Binder variants against a bacterial purine nucleoside phosphorylase

Our target is a bacterial purine nucleoside phosphorylase, with this sequence: MKRLLVSACLLGQPVRYDGESNANKVNQLAEQLRQWQQQGRIIAVCPEVAGGLTTPRPAAEIQGGDGHDVLDGKAKVITNQGDEVTAEFTSGAEHALALAQKYQATAALLAARSPSCGTGRIYNGAFQRQLTEGDGVTVALLQRHGIQCFSPDDHAQLCEWMNQPD

Our starting minibinder has this sequence: SQQELAEAYDRYEAGFRQRFAEYNAQFQRMQARIDASGGGERARLKREFKRYAAQYLEREDGFLEANIRENEEIMRRRAQ

Predicted starting complex, target first:
């Protein structure tokens, strides 16, 4: 039975920076996620909370690159108030990886566009709602360890992966 | 059964919401103290919150582990 690491906000938990959830981002998957939860296949995590951040919290973007650059020490995660939260984001990514490894989740479903969980697209650090190519800090770390990362837009591929036998 | 797994998840999820609300409330109280402080007291309060946050995460990992163990036990009983 395949297990999946899932951003807690996609499961309806109010852990977004603004205190809301992202359950609406997975409407096409809602029935499928409920079934996997009922099968005991979901490992929930909020990497930003796991890094010591709270709700509500200031919005943050990566400045100087993407999550890979953050892991290499070449970029920073900065809030819209100018505070650096790189250590919190990195610590949260490490926590998510530890959970995935401990419970043998080889895939993750992560919220799009955030500096932690953005998969393929993230905001560019100018706080102007402009997207660029790149991965969030958690996505980058998970990928470096061979964990397949899905966004809500990848729902067909995710379903195929989860329906494969162990 | 799937109903047992769903009920186990619902208990874990409800507990998470309550514990996270308490964590956020404590953070807001500590942040107010930090904002009103300076010098060594501010540094001490920041260290105190770091310890609190670490304790919260450790306990939350324990609740997650307990849920996973419960799910595994339910599934084991069904496999006979």
């Amino acid at each position: 039975m395949k297990r999946l690491l899932v951003s807690a906000c996609l499961l309806g938990q109010p852990v977004r920076y603004d205190g809301e959830s992202n359950a609406n981002k997975v409407n096409q998957l809602a029935e499928q996620l409920r079934q996997w939860q009922q099968q005991g296949r979901i490992i929930a995590v909020c990497p930003e909370v796991a890094g010591g951040l709270t709700t509500p919290r200031p919005a943050a973007e990566i400045q100087g690159g993407d999550g890979h650059d953050v892991l290499d020490g070449k970029a920073k995660v900065i809030t819209n108030q100018g505070d650096e939260v790189t250590a919190e984001f990195t610590s949260g990514a490490e926590h998510a990886l530890a959970l995935a490894q401990k419970y043998q989740a080889t895939a993750a479903l992560l919220a799009a566009r955030s500096p932690s969980c953005g998969t393929g697209r993230i905001y560019n650090g100018a706080f102007q709602r402009q997207l660029t190519e790149g991965d969030g800090v958690t996505v980058a770390l998970l990928q470096r360890h061979g964990i397949q990362c899905f966004s809500p837009d990848d729902h067909a591929q995710l379903c195929e992966w989860m329906n494969q036998p162990d | 059964s799937q109903q047992e797994l769903a009920e186990a998840y619902d208990r874990y999820e409800a507990g998470f919401r309550q514990r996270f609300a308490e964590y956020n409330a404590q953070f807001q109280r500590m942040q107010a103290r930090i904002d009103a402080s300076g010098g060594g007291e501010r540094a001490r309060l920041k260290r105190e919150f770091k310890r609190y946050a670490a304790q919260y995460l450790e306990r939350e990992d324990g609740f997650l582990e307990a849920n996973i163990r419960e799910n595994e036990e339910i599934m084991r009983r069904r496999a006979q």

Every structure here, and every verdict on whether a change helps or hurts binding, comes from computation and has not been checked by measurement.

1. We begin with D61P, in the binder's second helix, where Asp61 hydrogen-bonds to the target's His95. The prediction for D61P suggests far poorer binding to the target. The variant cannot be placed on the target with any certainty. Proline cannot make the aspartate's hydrogen bond and tends to kink a helix, so it may disturb the neighbouring contacts too. The starting design remains our baseline.

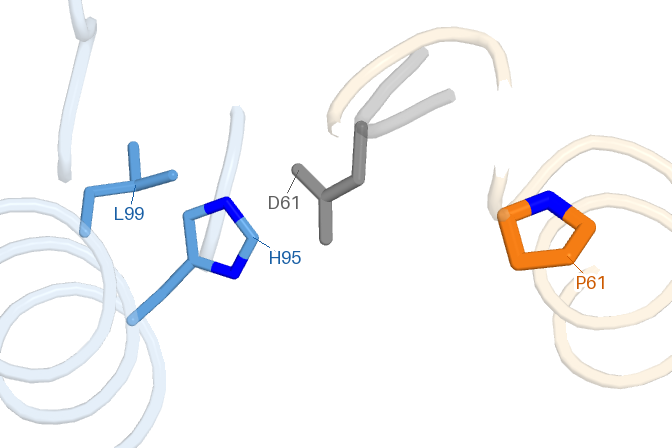
D61P is laid onto the earlier design's pose, with the old side chain in gray, the new one in orange, and target His95 and Leu99 in blue. In every panel, a dashed line is a polar contact in that particular model; a bond that most other predictions lack is treated as absent in the text.

2. Now take F16H, in the first helix, where Phe16 rests against the target's Gln13 and Val15. The predicted binding call for F16H is a large gain, and it becomes the baseline. His16 hydrogen-bonds to Gln13, so a polar ring may suit this loop better than a purely hydrophobic one. Shifts elsewhere may contribute as well. Binder Glu13 gains a salt bridge to target Arg34, binder Gln28 bonds to the backbone of target Thr55, and binder Tyr9 meets target Gln38. Meanwhile the binder's Leu5, Arg17 and Phe20 let go of the target's Gln38, Gly12 and Thr55, respectively.

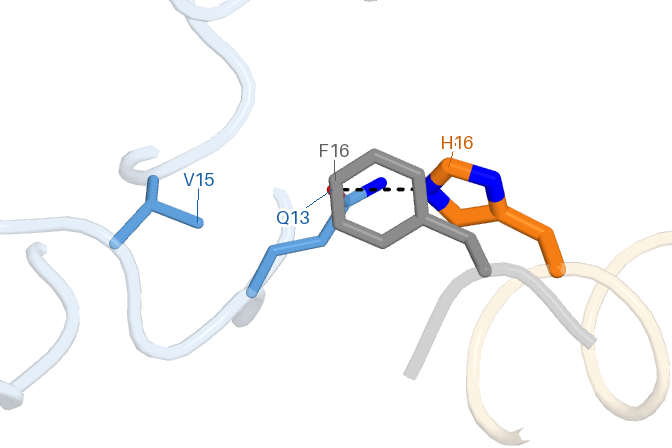
F16H is shown with target Gln13 and Val15.

3. One turn along the helix we have F20R. Phe20 lies against two of the target's valines, Val15 and Val49. The F20R form is predicted to perform far worse than the baseline, so we keep phenylalanine. No reliable bound arrangement emerges for the variant. The likely trouble is that valines offer a charged side chain nothing in return for the water it must shed.

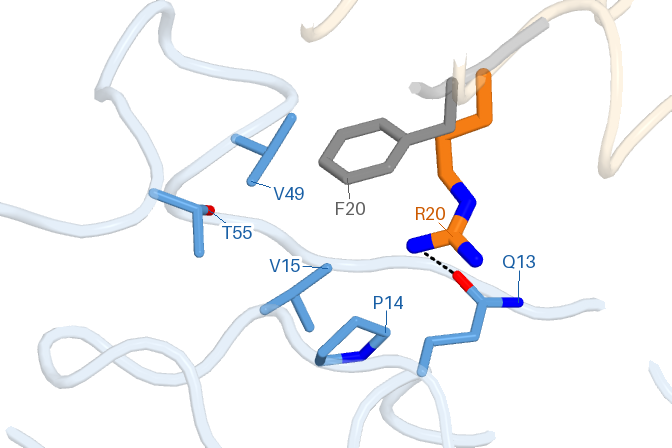
F20R is shown among target Gln13, Pro14, Val15, Val49 and Thr55.

4. This round tries E65Q in the second helix, where Glu65 forms a salt bridge with target Lys102. Modelling E65Q suggests essentially unchanged binding, and the baseline stays. Gln65 leans on target Tyr103, while binder Asn71 picks up target Gln39. Either the salt bridge is worth little, or the new packing makes up for it.

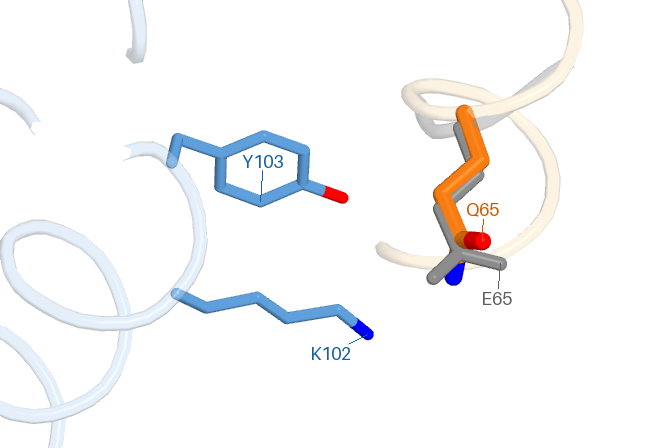
E65Q appears beside target Lys102 and Tyr103.

5. With E22R we reverse a charge in the first helix, where Glu22 has no lasting contact with the target. The computed binding call is no real change. Arg22 finds no steady partner either, which probably explains why the sign of the charge matters so little. We keep glutamate.

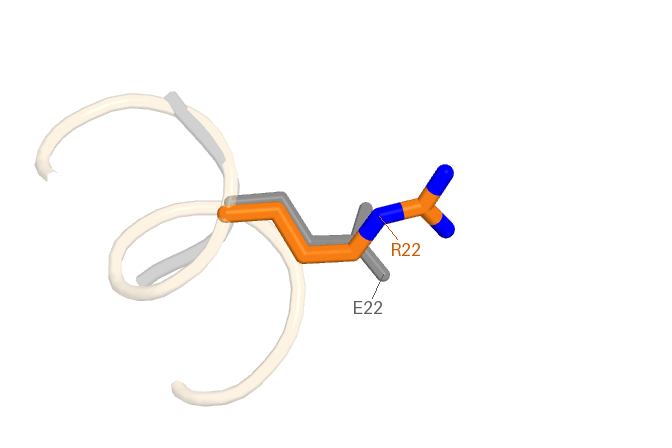
E22R is shown with no target residue near enough to draw.

6. Next is Y9S, early in the first helix. Tyr9 hydrogen-bonds to target Gln37 and lies across both Gln37 and Gln38. Against the target, the Y9S form is expected to perform worse than the baseline, and we set it aside. Ser9 bonds to the backbone of Gln37 and still touches Gln38. Binder Glu13 leaves target Arg34 for Gln37, and binder Asp61 loses its salt bridge to target Lys102 and its hydrogen bond to Tyr103. A plausible reading is that serine is too small to replace the ring's broad surface, so the binder sits differently.

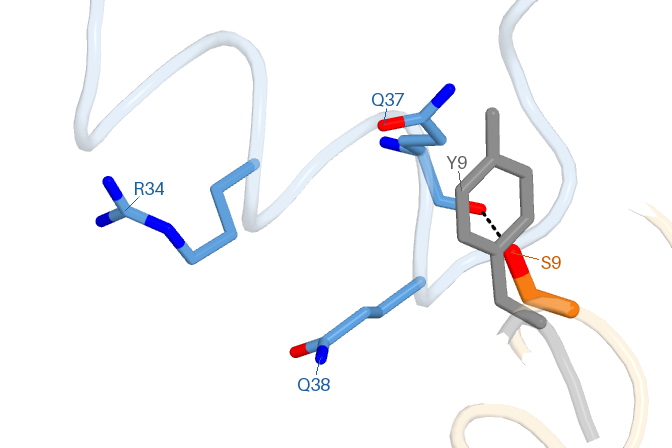
Y9S is shown with target Arg34, Gln37 and Gln38.

7. We return to the second helix for D61G. In the present baseline, Asp61 lies against target Lys102, pairs with its charge, and hydrogen-bonds to target Tyr103. The calculation for D61G suggests far poorer binding, so aspartate stays. As with proline, we get no trustworthy model of the complex. Both replacements remove the carboxylate and both are poor helix formers, so we cannot separate lost contacts from a weakened helix.

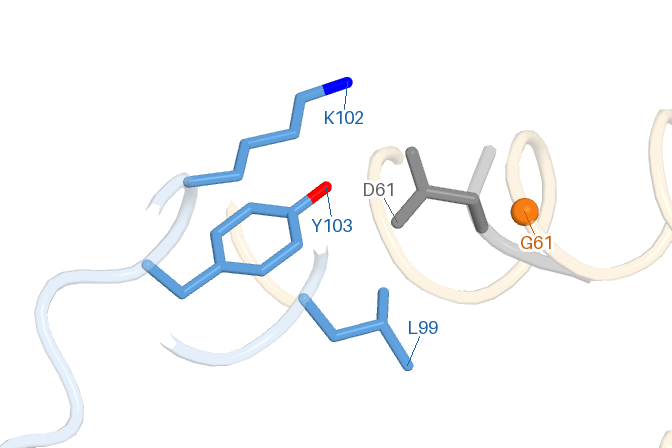
D61G is shown with target Leu99, Lys102 and Tyr103.

8. Next door is G62A, at a glycine that makes no consistent contact with the target. The predicted call for G62A is no appreciable change in binding. Ala62 does not engage the target either. Alanine generally stabilizes a helix relative to glycine, but no such benefit shows up here, and we leave the baseline alone.

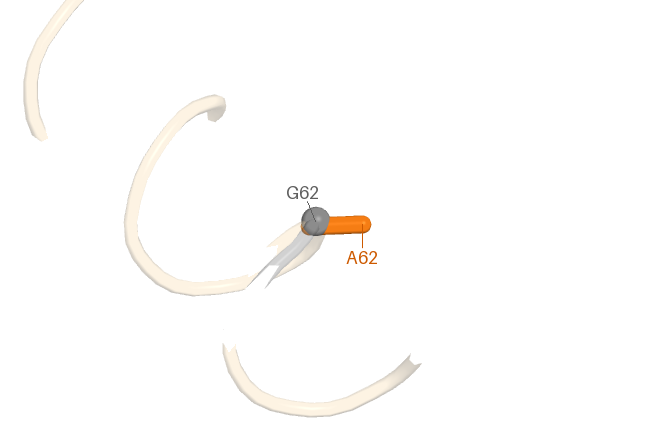
G62A appears with no target residue within drawing distance.

9. Y9F removes the hydroxyl from Tyr9, the first-helix residue that bonds to target Gln37 and covers Gln37 and Gln38. In the model, the Y9F form performs on a par with the baseline, and tyrosine stays. Phe9 has no hydrogen bond, but it contacts both glutamines and also target Arg34. Put that beside the serine result, and the ring looks more important than the hydrogen bond.

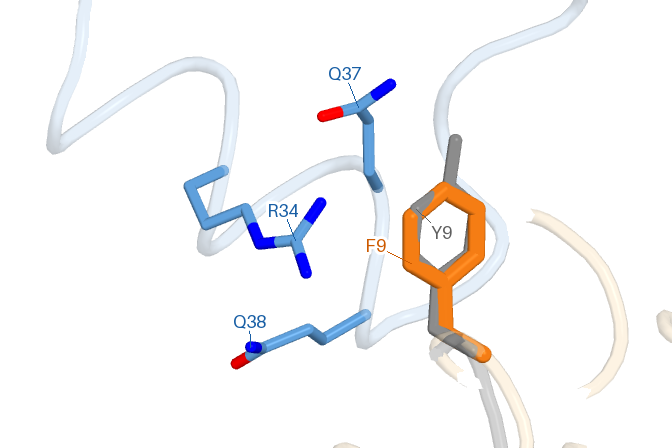
Y9F appears beside target Arg34, Gln37 and Gln38.

10. Now consider F49W, in the second helix, where Phe49 only grazes target Gly52. Modelling F49W suggests poorer binding, so we keep phenylalanine. Trp49 does add contacts, bonding to the backbone of Gly52 and pressing against target Thr54, while binder Phe27 loses touch with target Gly52 and Leu53. The larger ring may crowd this loop, though the contacts alone don't settle the cause.

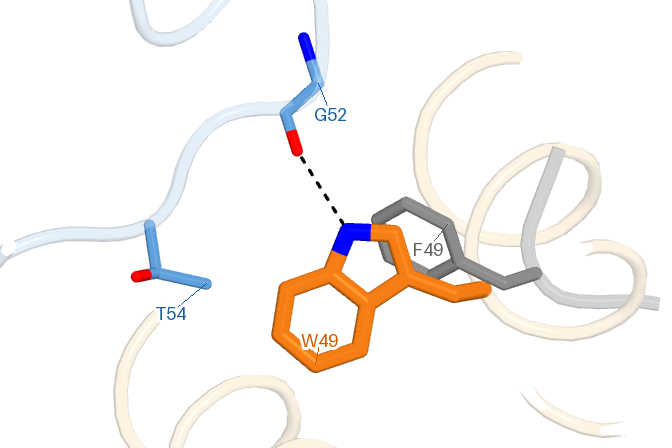
F49W is shown with target Gly52 and Thr54.

11. L64R changes a second-helix leucine that sits against the target's Ile43 and Tyr103. The computed binding call is about even, and leucine stays. Arg64 keeps both partners and adds target Leu99. Presumably its hydrocarbon stem does the leucine's job while its charged tip reaches water, an option that position 20 may not offer.

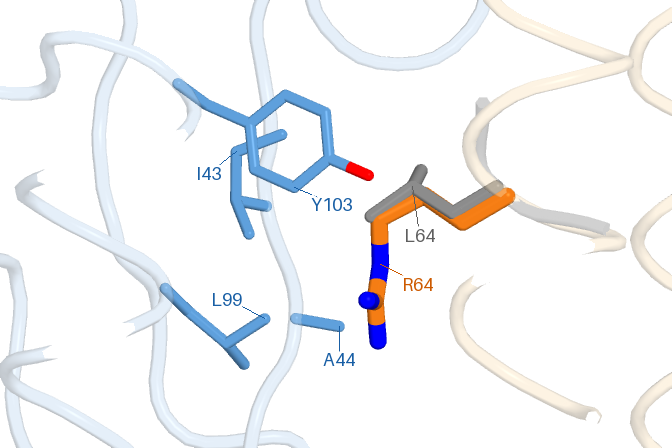
L64R is shown among target Ile43, Ala44, Leu99 and Tyr103.

12. Back in the first helix we have F27A. Phe27 spreads over the target loop at Gly52, Leu53 and Thr54. Against the target, the F27A form is predicted to perform better than the baseline, and we carry it forward. Ala27 merely brushes Thr54, so the contacts don't explain the gain. Perhaps the ring fits awkwardly against this loop, and removing it eases some crowding.

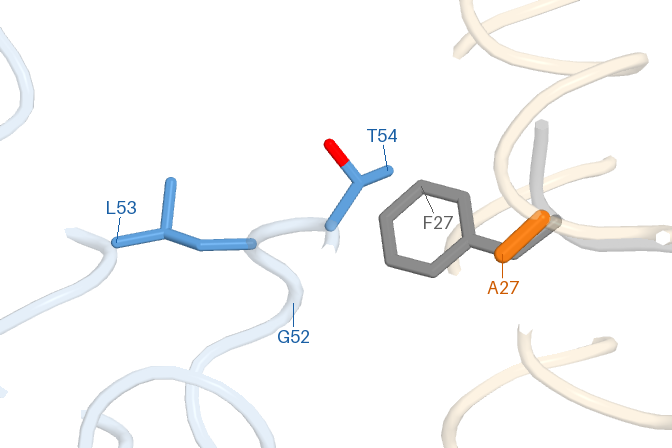
F27A appears beside target Gly52, Leu53 and Thr54.

13. This round revisits E65Q, now with Ala27 in place. Glu65, in the second helix, still pairs with target Lys102. The calculation again suggests about the same binding, and we retain glutamate. Gln65 turns to target Tyr103, which binder Asp61 now lies against too. Binder Met75 gains contact with target Met1, while binder Glu13 loses its salt bridge to target Arg34. In both backgrounds, then, the charge at position 65 seems replaceable.

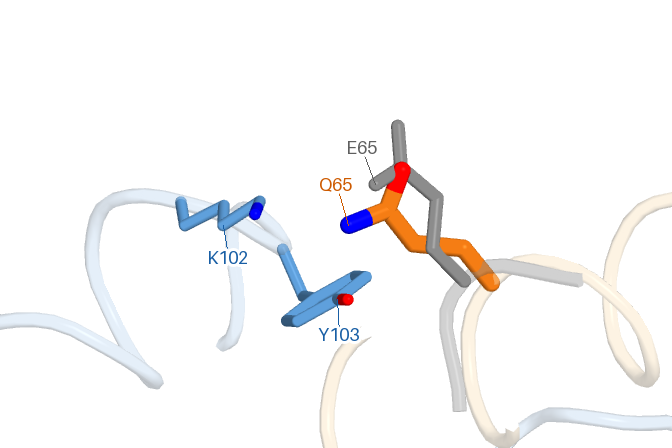
E65Q is shown with target Lys102 and Tyr103.

14. Further along the second helix comes N71A. Asn71 hydrogen-bonds to the backbone of target Gln38. The predicted binding call for N71A is a gain, and this becomes the baseline. Ala71 tucks against target Gln39, and the binder's Ile68 and Met75 gain contacts with the target's Gly40 and Gln39, respectively. A small, helix-friendly side chain probably lets this stretch settle closer, outweighing the lost hydrogen bond.

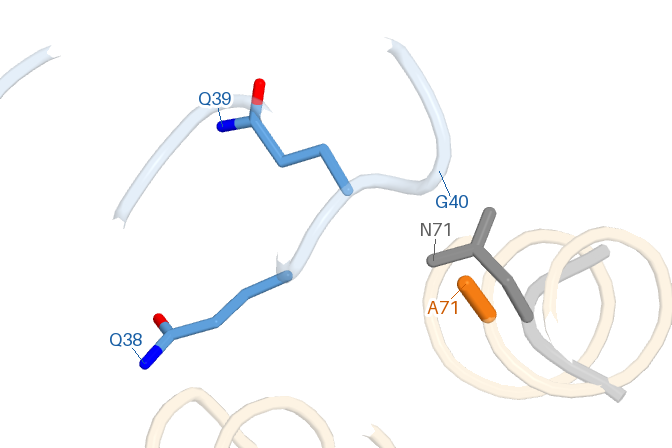
N71A is shown with target Gln38, Gln39 and Gly40.

15. With Q28R we change a first-helix glutamine that bonds to the backbone of target Thr55. The Q28R form is expected to perform about as well as the baseline, so glutamine stays. Arg28 gives up the hydrogen bond and rests on target Thr54, apparently an even trade.

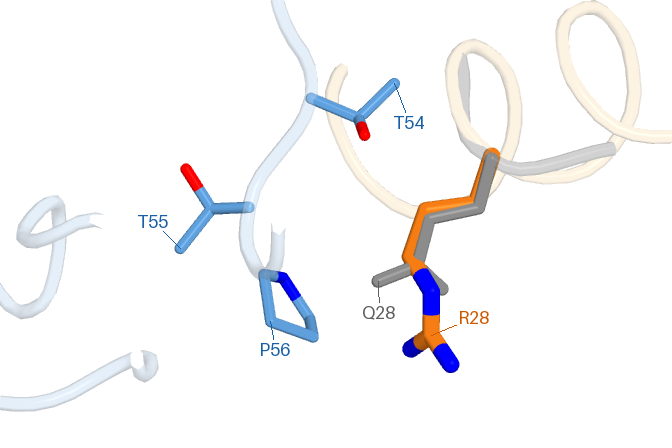
Q28R appears beside target Thr54, Thr55 and Pro56.

16. One turn further on is Q31T, where Gln31 lies against target Thr54. Modelling Q31T suggests much the same binding, and the baseline holds. The shorter Thr31 hardly reaches Thr54, so this contact probably contributes little.

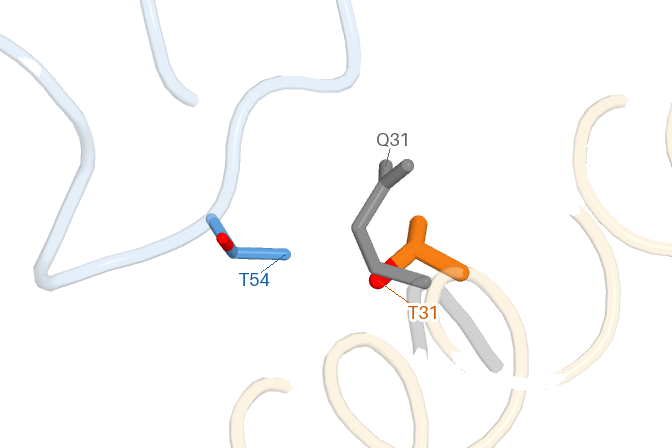
Q31T is shown with target Thr54.

The top-ranked variant carries F16H, F27A and N71A. It is predicted to bind far better than the start, and its interface is modelled with confidence. Here is its sequence: SQQELAEAYDRYEAGHRQRFAEYNAQAQRMQARIDASGGGERARLKREFKRYAAQYLEREDGFLEANIREAEEIMRRRAQ

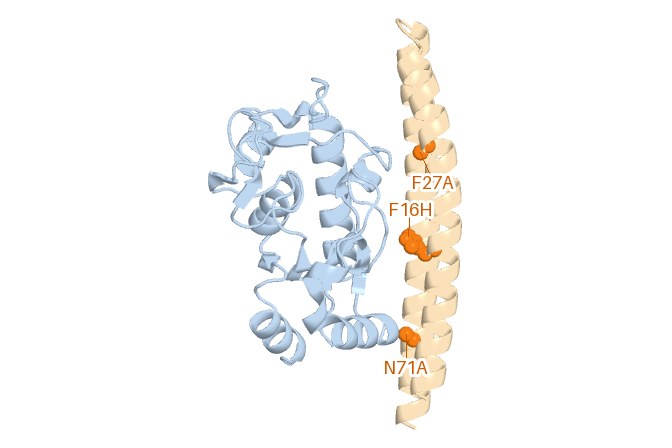
The whole final complex shows the target in pale blue and the binder in pale orange, with orange spheres for the side chains that differ from the start.

So what does this target want from a binder? On the first helix, the predictions favor an aromatic ring at position 9 against target Gln37 and Gln38, histidine at 16 to bond with target Gln13, and a hydrophobic side chain such as phenylalanine at 20 against target Val15 and Val49. Beside the target loop from Gly52 to Thr54 they favor less bulk, with alanine over phenylalanine at binder position 27 and phenylalanine over tryptophan at 49.

On the second helix, they favor aspartate at 61, facing target Lys102 and Tyr103, and a small residue at 71 beside target Gln39. Position 64 accepts leucine or arginine, both of which offer hydrocarbon to target Ile43 and Tyr103. The modelled interface also pairs the binder's Asp10, Asn24, Leu57 and Glu72 with the target's Arg34, Thr55, Ala50 and Arg3, respectively, although no round tests them.

The changes tried at binder positions 22, 28, 31, 62 and 65 make little predicted difference. What the predictions warn against most is arginine at 20 and proline or glycine at 61, followed by serine at 9 and tryptophan at 49.